# Substitutions in a minibinder against ribosomal protein uL22

The target is uL22, a protein of the large ribosomal subunit. The site combines an exposed strand edge with the helix beside it, and the 63-residue minibinder starts with a strand along that edge and a helix nearby.

Target sequence: MAKGHRSQIKRERNAQKDTRPSAKLSYARVSVQKACFVLDAIRGKDVQTALAILAYNPRYASGVIEKLLKSAIANAENNNGMNTENLYIAECYANKGPTMKRVRPRAQGRAYRIEKRMSHITIVLDER

Starting binder: GLSPREILIRAVAEAQANPGSEEARQRAEEAMRAAADQGVNFFPIELIVNGRPVYILYFEEDH

Folding the sequences together gives this model.
């Protein structure tokens, strides 16, 4: 069956992606939209260029993503034996996390609820 | 009982100790969601090392 062959190829590609060094941050205090904006700026870049972009971007999401990228780089070097000079961002994406309604205690004895949009952010590195 | 922070620490440690256990992974996920619901400021990173998860958990002050 011709369709079975293509399904097999997709499974093999997905399994191969699972072995590349990656880092995932769950429950990030960044909306998916803000995370995606920053991720778009670094997708496909070598890690040195990506770090520079993140370091000079004043947005909160850039700081969060920078921390995650540093963890992914350390993973690639320490656990996969990869050379940082050859690393690039092969994939990066954000998924919508929950919207949390936080209750903040007030000095006046009244609490109120605020909404916190969250995301789950993934960076996958590879060598060139 | 244990605080949401303490529950989260223990669940992640169990998941790290049992990397092939989907049950331990699910308990860690539930603990992360519960901690987030309670406003705990944490920074949970999951690394994939040769196809297996490694968990790093940080706590940050709420600013």
């Amino acid at each position: 069956m011709a369709k079975g062959h293509r399904s097999q190829i997709k499974r093999e590609r997905n399994a191969q992606k699972d072995t590349r060094p990656s880092a995932k941050l769950s429950y990030a205090r960044v909306s998916v939209q803000k995370a995606c904006f920053v991720l778009d700026a670094i997708r496909g870049k070598d890690v040195q260029t990506a770090l520079a972009i993140l370091a000079y971007n004043p947005r909160y999401a850039s700081g969060v993503i920078e921390k995650l990228l540093k963890s992914a780089i350390a993973n690639a070097e320490n656990n996969n034996g990869m050379n940082t000079e050859n690393l690039y961002i092969a994939e990066c994406y954000a998924n919508k996390g929950p919207t949390m309604k936080r209750v903040r205690p007030r000095a006046q004895g009244r609490a109120y609820r605020i909404e916190k949009r969250m995301s789950h952010i993934t960076i996958v590195l590879d060598e060139r | 009982g244990l605080s949401p922070r303490e529950i989260l620490i223990r669940a992640v440690a169990e998941a790290q100790a049992n990397p092939g256990s989907e049950e331990a992974r699910q308990r860690a996920e539930e603990a992360m969601r519960a901690a987030a619901d309670q406003g705990v400021n944490f920074f949970p990173i999951e690394l994939i090392v040769n196809g297996r998860p490694v968990y790093i958990l940080y706590f940050e002050e709420d600013h």

All structures and binding effects here are computed, and none has been measured. Each mutant is made from the best design so far, the reference, and compared with it. Substitutions are always in the binder.

## V49S/N50W/G51H

V49 ends the binder's first strand and rests on target N79. In the following loop, N50 grazes target N79 and N80, and G51 grazes target D18.

This trio appears detrimental to predicted binding. The model cannot place the mutant reliably, so there are no new contacts to read. Losing valine's packing or glycine's flexibility could each be responsible.

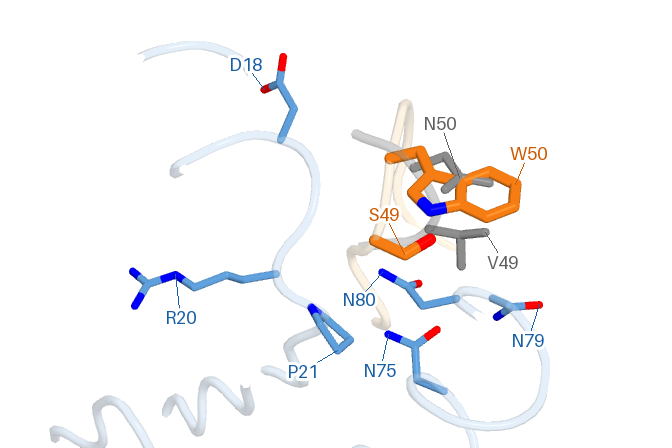
V49S and N50W near target D18, N79 and N80, with old side chains in gray, new ones in orange and target residues in blue. In every panel, a dashed line is a polar contact in that particular model; the description keeps to bonds found in a majority of the models.

## I45L/G51S

I45, midway along the binder strand, packs against L68 and S71 of the target helix. G51 has only its marginal contact with target D18.

If you make I45L/G51S, predicted binding goes down, and no dependable binding mode emerges. Leucine keeps the hydrophobicity but lacks the beta branching that suits a strand. That may matter, although G51 is replaced in both mutants so far.

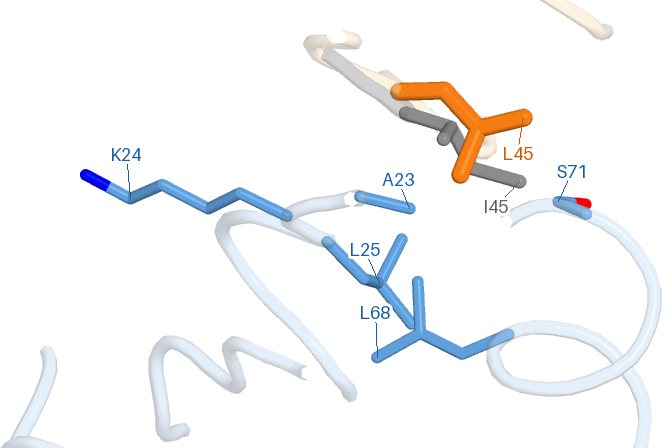
I45L beside target L25, L68 and S71.

## M32V/F43Q/I48H

M32, on the binder's second helix, lies against target Y27. On the strand, F43 contacts target L25, V64 and K67, while I48 hydrogen-bonds through its backbone to target S22 and N75.

The computed binding call is a loss, with the complex left uncertain. Polar glutamine is plausibly a poor cover for a largely hydrophobic patch, but the three effects cannot be separated.

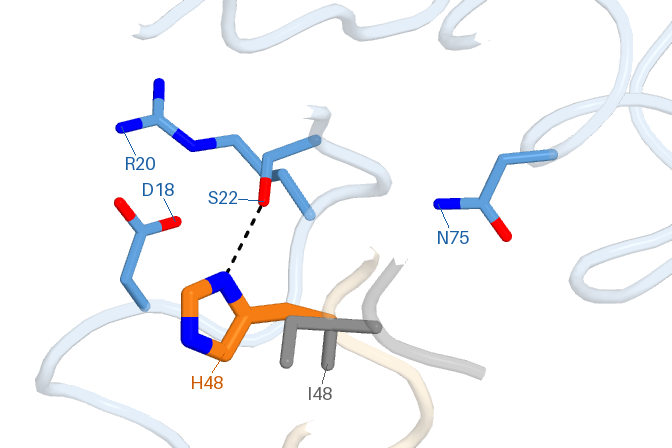
I48H near target S22 and N75.

## M32A/N50M/E60P

M32 sits on target Y27, N50 brushes target N79 and N80, and binder loop residue E60 forms a salt bridge with target K67.

Per the model, this combination probably impairs recognition severely, and no trustworthy arrangement is found. Alanine offers little surface to the tyrosine ring, while proline removes the charge and constrains the backbone. Either could contribute.

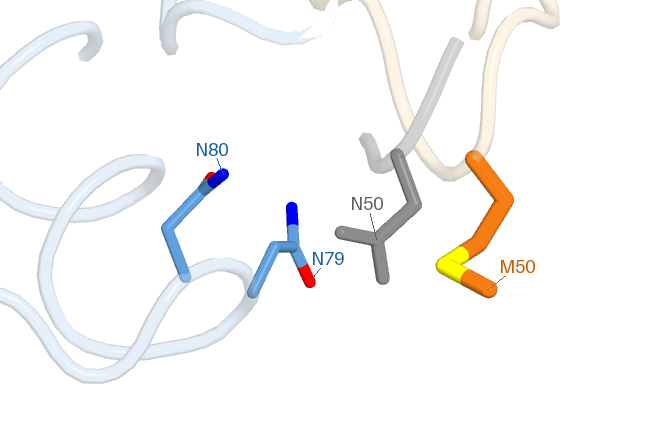
N50M next to target N79 and N80.

## E29Y/F43W

Binder E29, on the second helix, hydrogen-bonds to target Y27. F43 covers target L25, V64 and K67.

The pair appears detrimental to modelled binding, again without a reliable complex. Tryptophan may be too bulky for the phenylalanine's spot, or tyrosine may be a poor stand-in for the hydrogen-bonding glutamate.

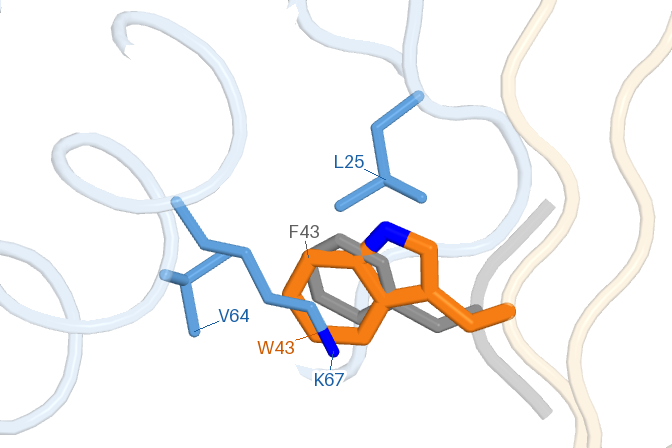
F43W against target L25, V64 and K67.

## N50L

On its own this time, N50 is replaced where it skims target N79 and N80.

If you make N50L, predicted binding stays roughly put, and the starting design remains the reference. Leucine only grazes target T19, N79 and N80. This polar rim seems to offer a hydrophobic side chain little to bury against.

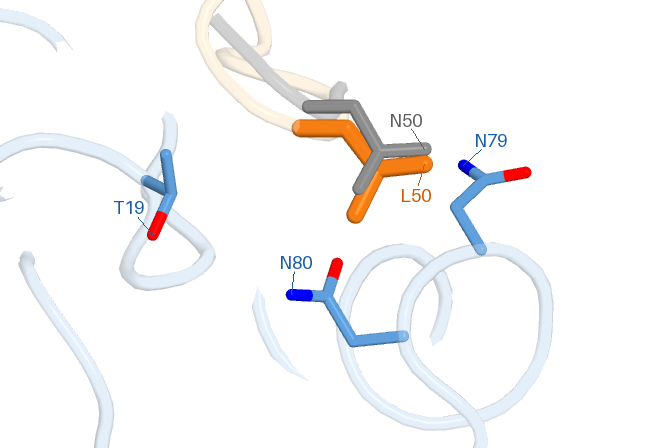
N50L near target T19, N79 and N80.

## D37E/N50H/I56Q

D37, on the second helix, packs against target M100. N50 has its light contacts with target N79 and N80, and I56, on the second strand, has no consistent target contact.

The computed call is a gain, and this mutant becomes the reference. E37 keeps M100 and adds a backbone hydrogen bond to target R102. H50 hydrogen-bonds to the backbone of target N79, and Q56 just reaches target S71.

Elsewhere, binder R25 is no longer close to the like-charged target K24, and P44 loses contact with target L25. New polar contacts and less repulsion could explain the gain, but no single substitution can take the credit.

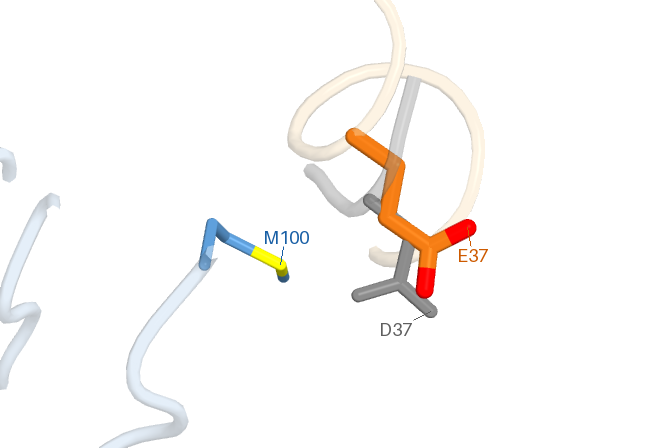
D37E beside target M100.

## G39N

G39 is in the loop between the binder's second helix and first strand. In the new reference, its backbone hydrogen-bonds to target R29.

Per the model, G39N probably impairs recognition. Asparagine makes a hydrogen bond to R29, but the neighboring V40 loses its own backbone bond to that arginine. Glycine likely allows a loop shape that presents both backbone groups together.

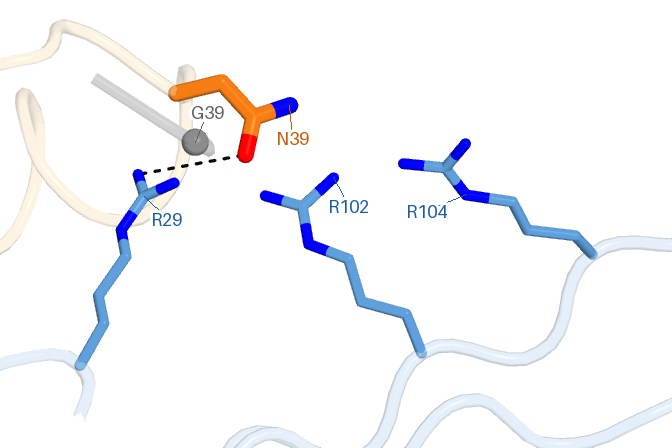
G39N near target R29, R102 and R104.

## V40I

V40 supplies the loop's other backbone hydrogen bond to target R29.

V40I appears inconsequential for predicted binding and is not kept. Isoleucine preserves the bond, as you might expect when a contact runs through the main chain and the side chain stays beta-branched.

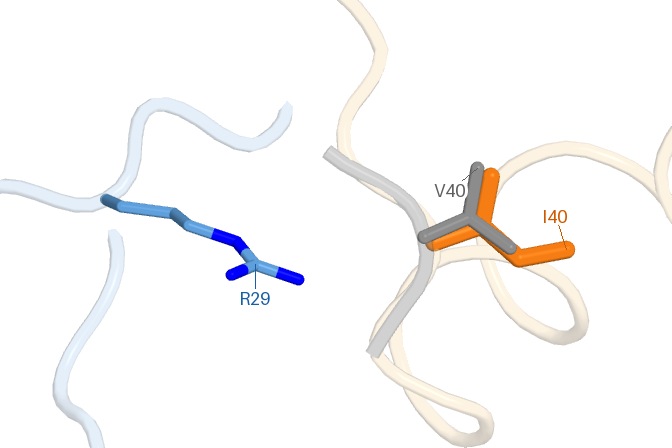
V40I beside target R29.

## I45V/L47F

These strand residues both face the target helix. I45 touches target L68 and S71, and L47 sits among target A23, S71 and N75.

If you make both, modelled binding stays about where it is, so the reference stands. V45 contacts target A23 and L68, F47 retains leucine's partners, and F43 gains target L68. However, I48 loses its bonds to target S22 and N75, and H50 loses its bond to target N79. The repacking may offset a loosened strand end.

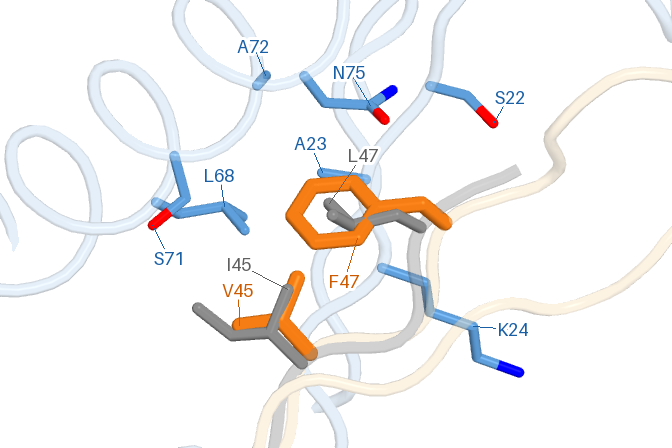
I45V and L47F among target A23, L68, S71 and N75.

## E29L/E37K

Both positions are on the second helix. Binder E29 packs against and hydrogen-bonds to target Y27, while E37 contacts target M100 and makes a backbone bond to target R102.

The computed call is a heavy loss, with no credible placement of the binder. Removing two acids and adding a lysine probably suits this arginine-rich part of the target badly. The lost side-chain bond to Y27 could also matter.

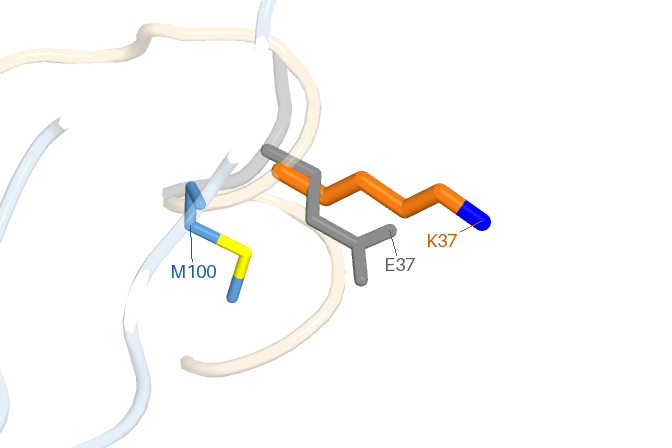
E37K beside target M100.

## L47A

L47 fills the space between A23 on the target strand and S71 and N75 on the target helix.

Per the model, L47A probably impairs recognition severely, leaving the binding mode unresolved. As a single substitution, it points squarely at this position. Leucine and phenylalanine (the latter alongside I45V) are both accommodated, so the space seems to need more hydrophobic bulk than a methyl group provides.

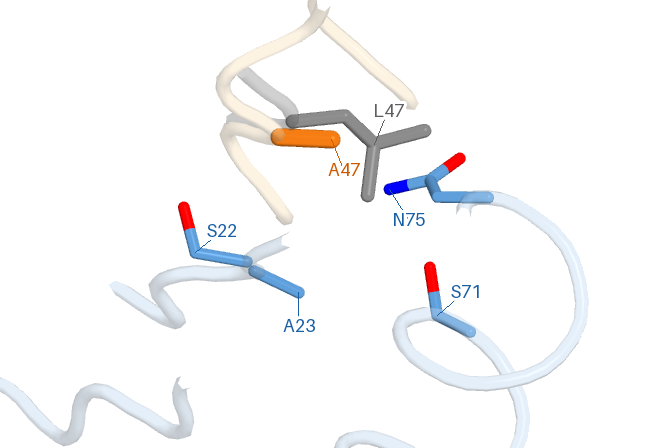
L47A among target A23, S71 and N75.

## N41E/F43Q

N41, in the loop before the strand, lightly touches target R29. F43 spans target L25, V64 and K67.

N41E/F43Q appears detrimental to predicted binding. E41 still only brushes R29, despite its complementary charge, and Q43 retains just L25. The G39 bond to target R29 and the binder E60 salt bridge to target K67 also disappear. Losing the phenyl ring is a plausible cause, though F43Q is never tested alone.

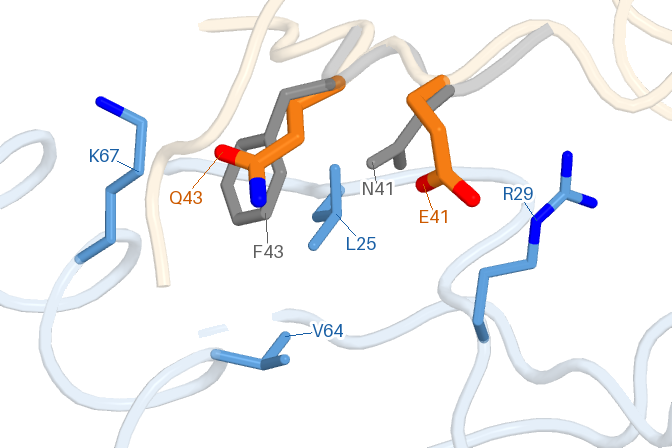
F43Q and N41E near target L25, R29, V64 and K67.

## M32Y/I45T

M32 rests on target Y27, and I45 on target L68 and S71.

If you make this pair, predicted binding drops sharply and the model settles on no convincing complex. Threonine is shaped like the valine tolerated earlier with L47F, but it brings a hydroxyl toward hydrophobic L68. That may be costly, and tyrosine at 32 could also crowd the target's ring.

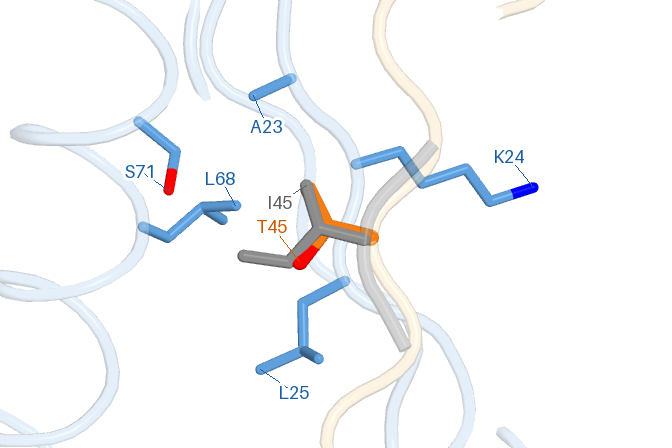
I45T near target A23, L25, L68 and S71.

## Q16N/M32K

Q16, on the binder's first helix, has no persistent target contact. M32 lies on target Y27.

The computed call is a gain, making this the new reference. N16 stays off the interface, K32 still packs against Y27, and I45 loses target S71. These contacts do not explain the improvement.

Lysine has a long, flexible chain like methionine, unlike the alanine, valine and tyrosine tried here, and its charge could interact favorably with an aromatic ring. Still, a contribution from Q16N cannot be excluded.

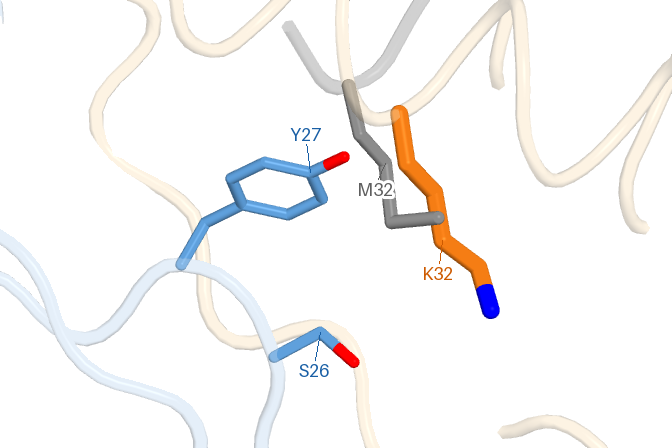
M32K beside target S26 and Y27.

## E37Y/E46I/E60H

E37 contacts target M100, E46 pairs backbone to backbone with target K24, and binder E60 makes the salt bridge to target K67.

Per the model, this set probably impairs recognition. I46 keeps the backbone pairing and K32 gains a hydrogen bond to target S26, but Y37 merely grazes target P98, and H60 barely reaches K67. Giving up three negative charges against a basic target is a reasonable explanation.

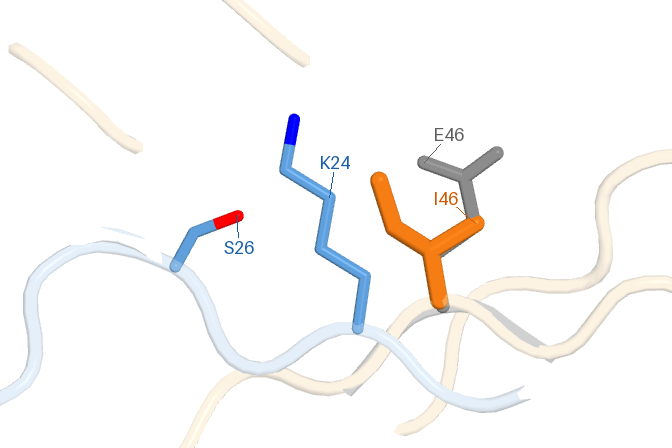
E46I alongside target K24 and S26.

## P44V

P44, in the first strand, packs against target S26 and shares a backbone hydrogen bond with it.

P44V appears beneficial to predicted binding and is carried forward. Valine keeps the backbone bond, and the neighboring I45 gains target L25, K67 and S71. In exchange, R33 loses target Y27, F43 loses target V64, and I48 loses its pairing with target S22.

Proline lacks a backbone NH and tends to distort strands, whereas valine favors them. A more regular strand may seat I45 better.

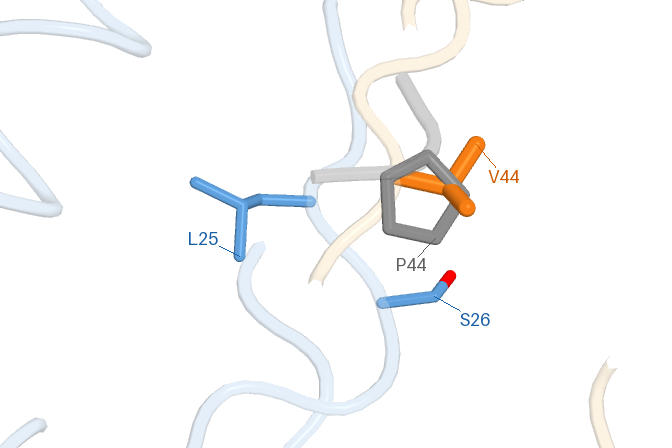
P44V beside target L25 and S26.

## The resulting design

The P44V mutant is the best overall, carrying Q16N/M32K/D37E/P44V/N50H/I56Q. Its predicted binding is far better than that of the start, and its interface is modelled with confidence.

Final binder: GLSPREILIRAVAEANANPGSEEARQRAEEAKRAAAEQGVNFFVIELIVHGRPVYQLYFEEDH

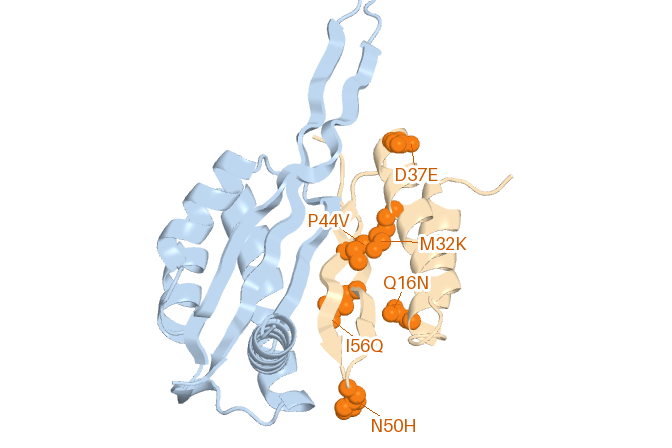
The whole final complex, with the target in pale blue, the binder in pale orange and side chains that differ from the start as orange spheres.

## What uL22 wants from a binder

The predictions favor a regular strand whose backbone pairs with target S26 and K24 through binder positions 44 and 46, with valine preferred to proline at 44. Its hydrophobic face carries the central packing: F43 on target L25 and K67, I45 on target L25, K67, L68 and S71, and L47 on target A23, S71 and N75. The clearest requirement is a large hydrophobic side chain at 47.

Binder K32, A36 and F42 surround target Y27, and a long, flexible side chain fares best at 32. Glycine is favored at 39, where the backbones of positions 39 and 40 engage target R29.

Around the rim, the predictions favor polar and acidic residues. In the final model, binder Q56 hydrogen-bonds to target S71, binder E60 to target Y60, and binder D62 forms salt bridges with target R29 and R102.

The substitutions most clearly disfavored are L47A and G39N. On weaker evidence from combined mutants, the predictions also argue against polar residues at 43 or 45, tryptophan at 43, replacing G51, and stripping acids from the binder's target-facing side.